The chemical problem at this site was its mixed character: a largely helical surface where nonpolar side chains lay next to acidic ones, so an antibody had to cover the greasy parts without leaving buried charges unpaired. The target was an orphan protein, possibly just one domain of it, and the binder was an antibody Fv.

Target sequence: MTTIKDQDHSKNQQLLRNIVLHAVDQANFTIKNLAKRPTVAMLMECENCLTDFMPVVQMIAVDHIEYAPVYDQMATALDAAQIHGEPVLIELN

Starting Fv: VH: QVELVQSGAEVKKPGESLKISCKGSGYQFTFKWIGWVRQAPGKGLEWMGIIHPFFGQIRYSPSFQGQVTISADKSISTAYLQWSSLKASDTAMYYCAREVRTPDSVYLGYWGQGTLVTVSS VL: DIALTQPASVSGSPGQSITISCTGTSSDVRGFDNVSWYQQHPGKAPKLMIYEVSKRPSGVSNRFSGSKSGNTASLTISGLQAEDEADYYCSSADRSTYTFVFGGGTKLTVL

The two are predicted to dock like this:
Amino acid sequence: MTTIKDQDHSKNQQLLRNIVLHAVDQANFTIKNLAKRPTVAMLMECENCLTDFMPVVQMIAVDHIEYAPVYDQMATALDAAQIHGEPVLIELN
Amino acid sequence: QVELVQSGAEVKKPGESLKISCKGSGYQFTFKWIGWVRQAPGKGLEWMGIIHPFFGQIRYSPSFQGQVTISADKSISTAYLQWSSLKASDTAMYYCAREVRTPDSVYLGYWGQGTLVTVSS
Amino acid sequence: DIALTQPASVSGSPGQSITISCTGTSSDVRGFDNVSWYQQHPGKAPKLMIYEVSKRPSGVSNRFSGSKSGNTASLTISGLQAEDEADYYCSSADRSTYTFVFGGGTKLTVL
Repeated sequence: MTTIKDQDHSKNQQLLRNIVLHAVDQANFTIKNLAKRPTVAMLMECENCLTDFMPVVQMIAVDHIEYAPVYDQMATALDAAQIHGEPVLIELN
Repeated sequence: QVELVQSGAEVKKPGESLKISCKGSGYQFTFKWIGWVRQAPGKGLEWMGIIHPFFGQIRYSPSFQGQVTISADKSISTAYLQWSSLKASDTAMYYCAREVRTPDSVYLGYWGQGTLVTVSS
Repeated sequence: DIALTQPASVSGSPGQSITISCTGTSSDVRGFDNVSWYQQHPGKAPKLMIYEVSKRPSGVSNRFSGSKSGNTASLTISGLQAEDEADYYCSSADRSTYTFVFGGGTKLTVL
């Protein structure tokens, strides 16, 4: 039997997951676009998306360590885009 | 452009305290680990430790654990290396360096200009 | 921890190829998937030349190449030039702990 407090906790967990999933989906969209058209404009879009969402994922990961791997992958994808030129996708399990 | 700018050279006596700095710019300081590397005169590079400025996590080389303190002030994008009591054997060049990641690896891709610390009576 | 052994010095003449070795003490060569090489001229900070064994960062000459075999990584400099005279360090890192080790360094002299 689910209590009102249990429903609120489960709803909060799902909300956090949806926020992180949205960040991953947006980042991957820009990463895929950069891979298809490696232009300065697509690089800037990818950089902006990653740098906009990374602080959000970092803050969530403070209390929800299960999202630390997503942050690590976003930082890796940023290096891949800016330095290595080999786009890297992000996974949320 | 990523840039790491270190504080100026220091001349100290044994037993004195010291805190040297490394200011990062051209990237989001809180996204990346910053490490410290020592090079004694005429000697090789020695990794000392590394800090993540956002999470405050620190990893020390076993050789330097308890010998120095690594810290960061993310509000001014600055990492620090400090000694409570310098020894003559602390005479060296000290570099800060920023990590760069791949899915499978990590390396020190950006380096400060170095801070020469001289400890002599 | 892995220890990395490099020769103290190597030398070559302009136009030659030379190889600098970096040998680990561990029998598990998976730590060598992330070997990096750094060049250091006197009075200067180190500069990354090779990462992930064999990859060159942007702006590094294709005269520099890296490889590995077993627990030995190698840096090869082809078409040796006077400006290549420097100290060279291999490094290994643990991606999961962000811990690093440097080899003892190799002084390259161009004769």

All structures and outcomes here were computed, and none came from an experiment. Numbering is sequential along each chain rather than by an antibody scheme, and binder residues are marked heavy or light.

The mutant with heavy G109→I was predicted to bind far worse than the starting design, the current lead at that point. This CDR-H3 glycine had no stable target contact, and the mutant could not be placed reliably, so the contacts did not explain the loss.

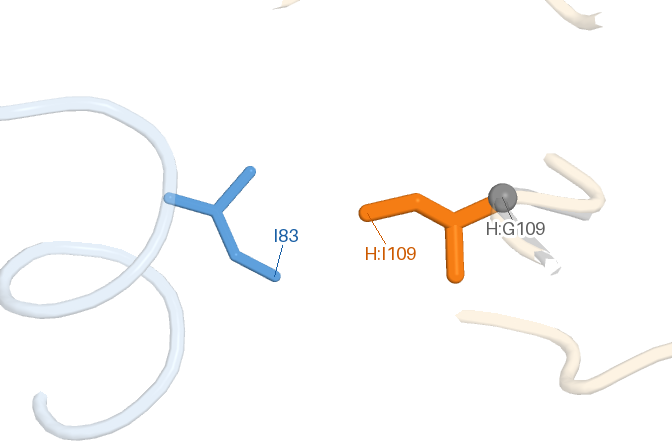
Heavy G109→I near target I83, overlaid on the earlier pose, with the old residue gray, the new one orange and the target blue. These views use one predicted model apiece and draw its polar contacts as dashes; the text counts only contacts that most of the models share.

For heavy Y107→F/Y110→L, the computed change in binding was a large decrease. In CDR-H3, heavy Y107 had hydrogen-bonded to target H84, and heavy Y110 had rested against target I83. Phenylalanine lacks the hydroxyl and leucine the broad ring, so either edit could have hurt, and no dependable structure emerged.

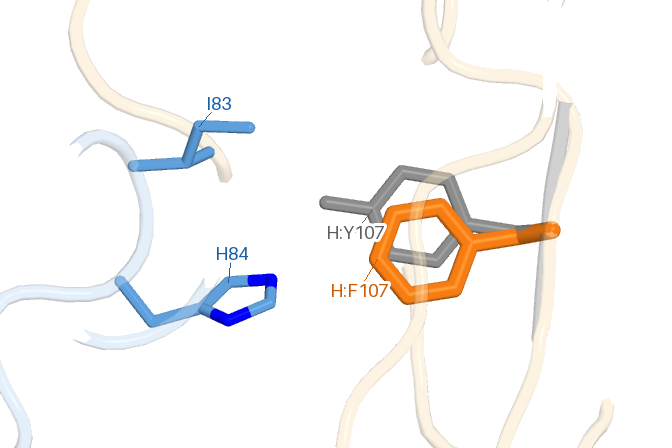
Heavy Y107→F on the earlier pose, beside target I83 and H84.

Next came heavy V100→A/light R95→S, which sharply lowered predicted affinity. Heavy V100 in CDR-H3 had leaned on target D79 and I83, while light R95 in CDR-L3 had made a salt bridge to target D72 and a hydrogen bond to T76. Serine has neither arginine's charge nor its reach, but with two edits and an uncertain pose, this mutant alone could not assign blame.

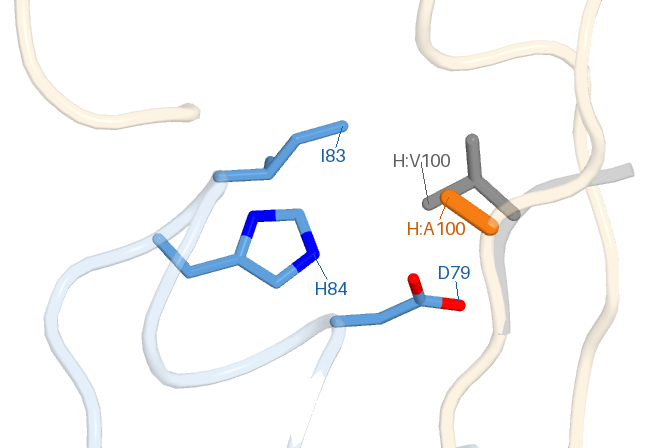
Heavy V100→A with target D79, I83 and H84.

Following heavy K32→F, the target was expected to be bound far more weakly. The CDR-H1 lysine had paired with target D79 and donated a hydrogen bond to the backbone of target A75. A phenyl ring can do neither, and the modelled complex was too uncertain to show what it offered in return.

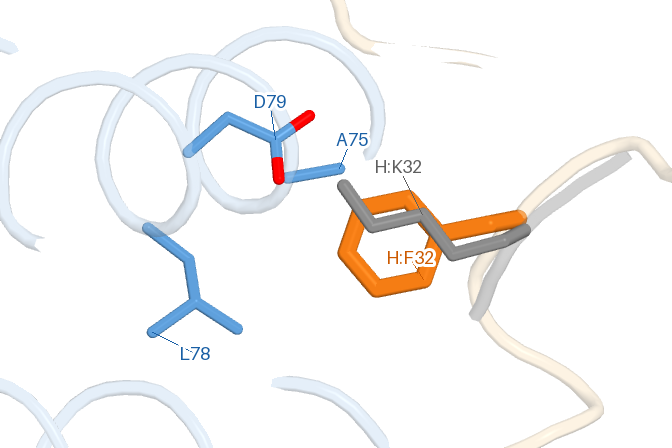
Heavy K32→F among target A75, L78 and D79.

The modelling suggested that heavy F55→N/R101→Y left affinity much lower. Heavy F55 in CDR-H2 had covered target A61 and Y71. Heavy R101 in CDR-H3 had formed a salt bridge with target D72, lain along A75 and T76, and made a backbone hydrogen bond to D79. No reliable pose remained, and losing either the ring or the charge might have been enough.

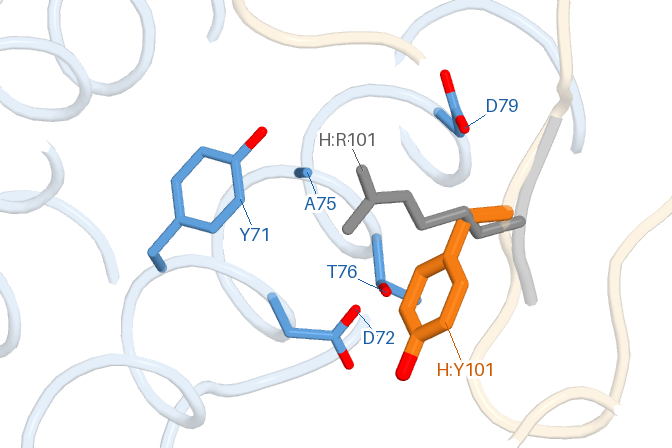
Heavy R101→Y on the earlier pose, with target Y71, D72, A75, T76 and D79.

What heavy P103→L did, basically, was cut predicted binding severely. The CDR-H3 proline had sat against target T76 and V88, whereas the mutant found no convincing placement. Since leucine is also nonpolar, proline's compact shape or its restraint on the loop probably mattered.

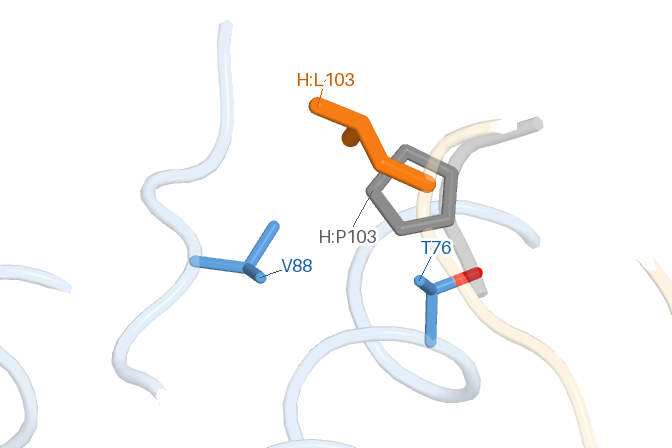
Heavy P103→L next to target T76 and V88.

The mutant with heavy V100→A alone was predicted to outbind the current lead, and replaced it. Valine had pressed against target D79 and I83, while alanine only grazed them. Removing a branched side chain may have eased crowding beside the aspartate. The result also pointed to light R95→S as the likely liability in the earlier pair.

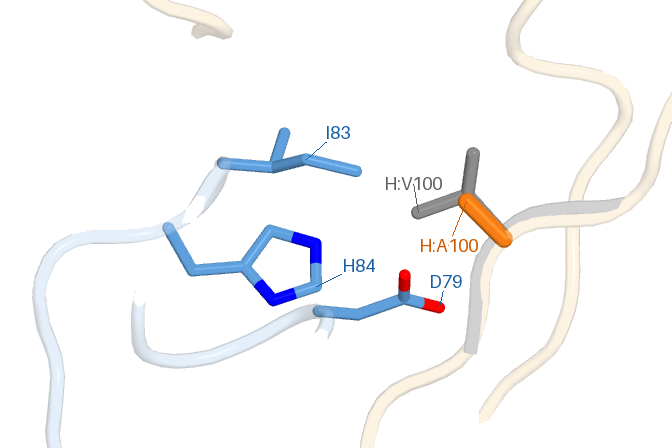
Heavy V100→A beside target D79, I83 and H84.

For heavy G109→I/light P57→L, the computed change in binding was an increase, and both edits were carried forward. Neither original residue had a steady contact. Heavy I109 now packed against target I83, which light L57 in CDR-L2 just brushed. Heavy T102 and Y107 gained packing against target H84, while heavy Y110 came off target I83 and heavy H52 off target Y71. Two isoleucines make a natural nonpolar pair, but the same heavy edit had fared badly in the starting design, so its fit presumably depended on heavy A100, light L57 or both.

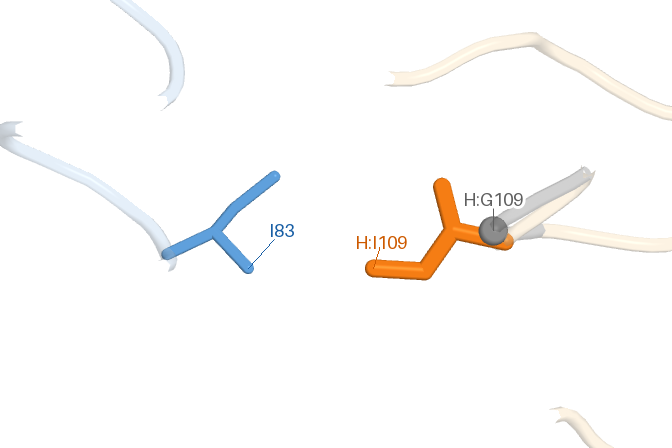
Heavy G109→I with target I83.

Then came heavy T102→H/I109→M, which greatly lowered modelled affinity. In CDR-H3, threonine's packing against target H84 gave way to a histidine hydrogen bond with target E86, while methionine still reached target I83. Light K55 lost its salt bridge to target E86, and heavy Y107 its packing on target H84. New hydrogen bonds from light Y51 to target H84 and light Y98 to target D72 apparently did not compensate.

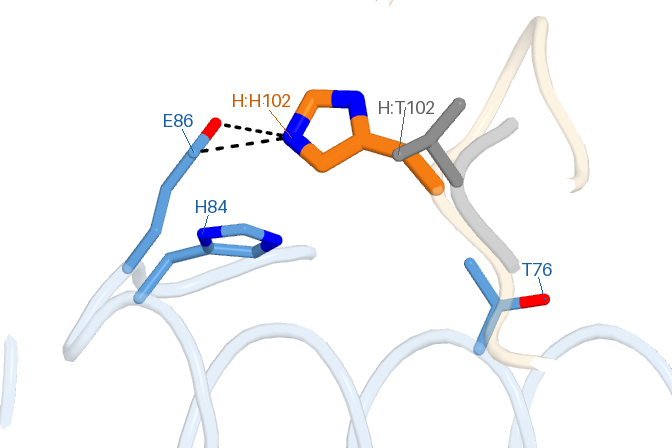
Heavy T102→H with target T76, H84 and E86.

After heavy T102→H alone, the target was again expected to be held far less tightly than by the current lead. The histidine bonded to target E86 as before, and the same packing and salt bridge disappeared. This edit was therefore sufficient for a large loss, perhaps because it traded an ion pair and close packing for less valuable hydrogen bonds.

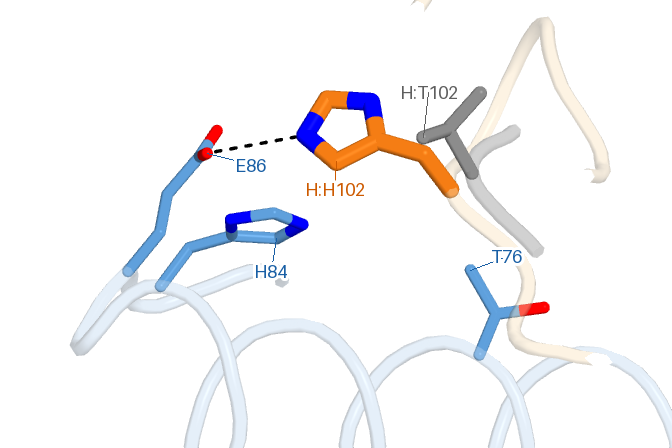
The single edit heavy T102→H near target T76, H84 and E86.

The modelling suggested that heavy K32→F, made on the current lead, left affinity about where it was, and it was not kept. Lysine's polar bonds were replaced by packing against target L78 and D79. Heavy F31 also reached target L78, and light Y51 and Y98 gained hydrogen bonds to target H84 and D72. Against that, heavy T102 and Y107 stopped packing on target H84, and light K55 lost target E86. Gains and losses seemed to cancel, unlike in the starting background.

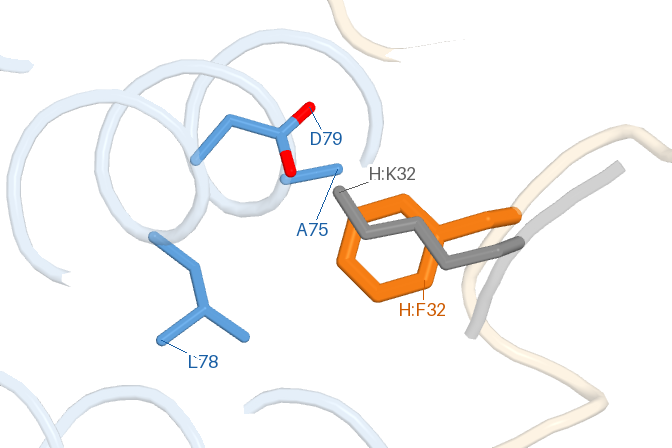
Heavy K32→F beside target A75, L78 and D79.

What heavy K32→F/light Y98→V did was boost predicted binding, making this the current lead. In place of lysine's polar bonds, the ring lay against target A75, L78 and D79. Light Y98 in CDR-L3 had only skimmed target D72, and valine made no lasting contact. Among other shifts, heavy Q28 gained target T51 and heavy R101 left target A75. Because the phenylalanine alone had been neutral, the valine made the difference in this background, possibly by letting the Fv settle differently.

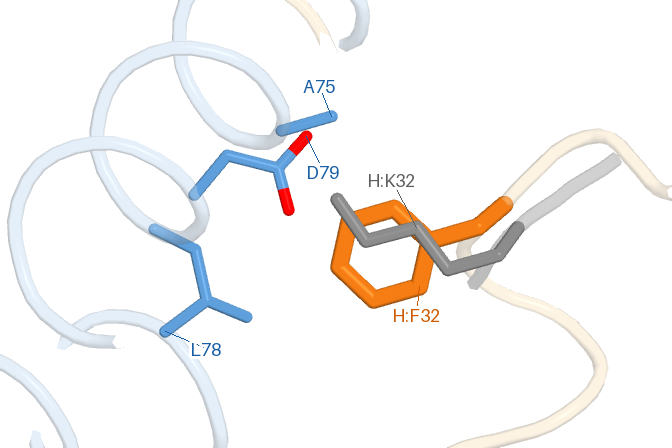
Heavy K32→F in the double mutant, with target A75, L78 and D79.

The mutant with heavy V106→Y/light R95→G fell far short of the current lead in predicted binding. Heavy V106 in CDR-H3 had no regular partner, but light R95 had held target D72 and T76. The mutant's placement was unresolved. A second loss on removing this arginine suggested that it mattered, although the bulky tyrosine could have contributed.

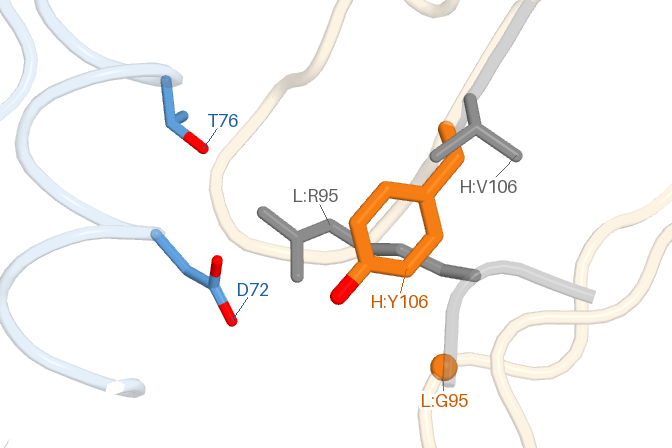
Heavy V106→Y/light R95→G with target D72 and T76.

For heavy I109→G/light N34→L, the computed change in binding was a steep decrease. Glycine removed the side chain that had covered target I83, while light N34 in CDR-L1 had made no consistent contact. Lost nonpolar packing was a plausible cause, but there was no trustworthy pose, and neither edit was isolated.

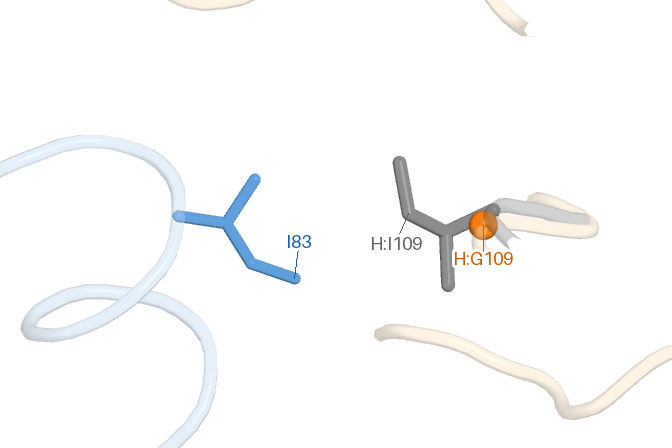
Heavy I109→G near target I83.

With heavy P103→I/I109→Y, predicted affinity was lowered relative to the current lead. Isoleucine kept proline's contact with target V88 but not T76. The tyrosine still lay against target I83, now joined by heavy Y110. This fitted a preference for proline at heavy 103, though the tyrosine's share remained unknown.

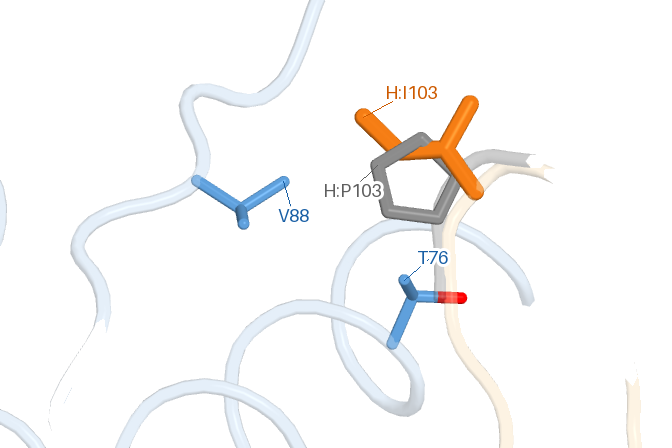
Heavy P103→I with target T76 and V88.

Following heavy T102→G, the target was expected to be bound less well. Both residues made only glancing contact with target T76, but neighbouring heavy P103 lost its packing there. Glycine may have loosened the loop, outweighing the relief of heavy E99 no longer sitting near the like charge of target D79.

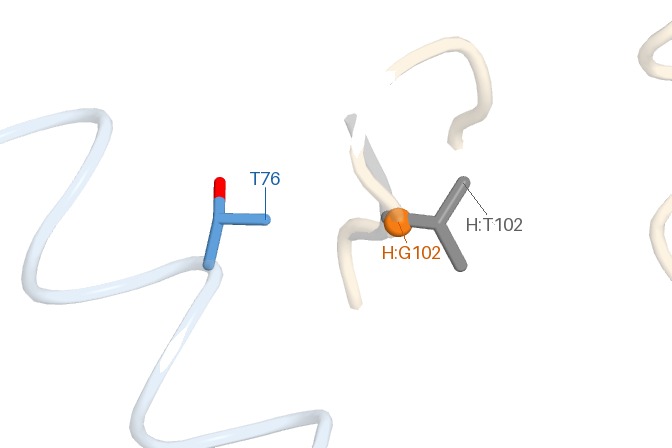
Heavy T102→G beside target T76.

The modelling suggested that heavy R98→K/A100→M left affinity far lower. In CDR-H3, lysine preserved arginine's salt bridge to target D79. Methionine pressed on target D79, I83 and H84, where alanine had made little contact, and heavy Y107 lost its hydrogen bond to target H84. Crowding would fit alanine's earlier advantage over valine, but the lysine could not be cleared.

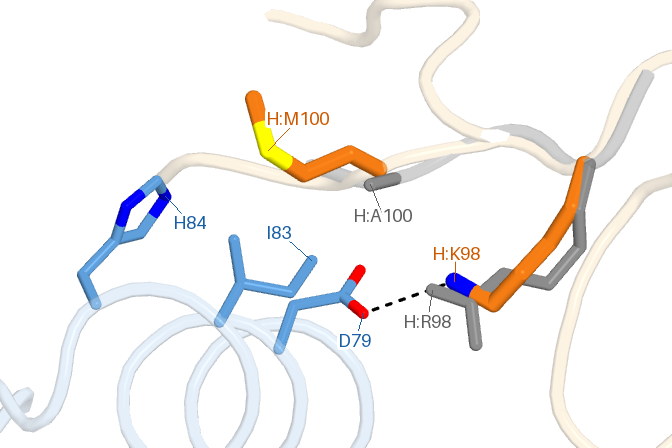
Heavy R98→K/A100→M with target D79, I83 and H84.

The best design overall carried heavy K32→F/V100→A/G109→I and light P57→L/Y98→V, and was predicted to bind far better than the start, with a confidently modelled interface.

Final Fv: VH: QVELVQSGAEVKKPGESLKISCKGSGYQFTFFWIGWVRQAPGKGLEWMGIIHPFFGQIRYSPSFQGQVTISADKSISTAYLQWSSLKASDTAMYYCAREARTPDSVYLIYWGQGTLVTVSS VL: DIALTQPASVSGSPGQSITISCTGTSSDVRGFDNVSWYQQHPGKAPKLMIYEVSKRLSGVSNRFSGSKSGNTASLTISGLQAEDEADYYCSSADRSTVTFVFGGGTKLTVL

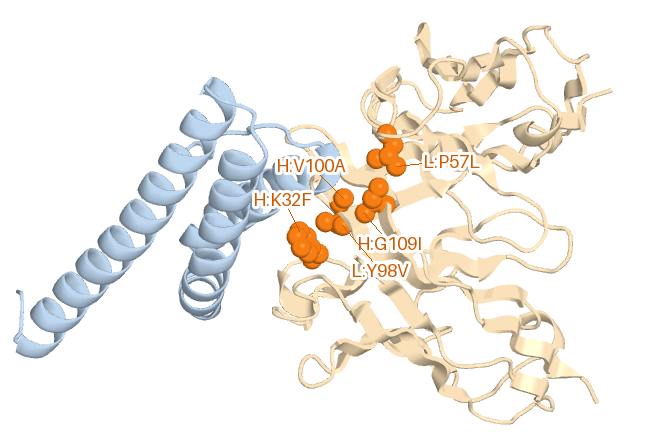
The final complex, with the target pale blue, the binder pale orange and the side chains changed from the start as orange spheres.

For this target, the predictions favored aromatic cover from heavy F31, F32, F54 and F55 over the helical surface around target M54, V62, Y71 and L78. They also favored positive partners for the acids, with heavy R98 at target D79, and heavy R101 and light R95 at target D72. In CDR-H3, the preferred combination was a small alanine at heavy 100, threonine and proline at 102 and 103, tyrosine at 107 bonding to target H84, and isoleucine at 109 against target I83, which arrived together with light L57. Valine suited light 98 better than tyrosine once heavy F32 was present.

The predictions argued against bulk at heavy 100, histidine or glycine at heavy 102, replacing heavy P103, and removing the arginines, although the arginine evidence came only from paired edits. The large nonpolar side chains at heavy 32 and 109 were favored only alongside other edits, so an edit that scored poorly in one background was worth retrying in another.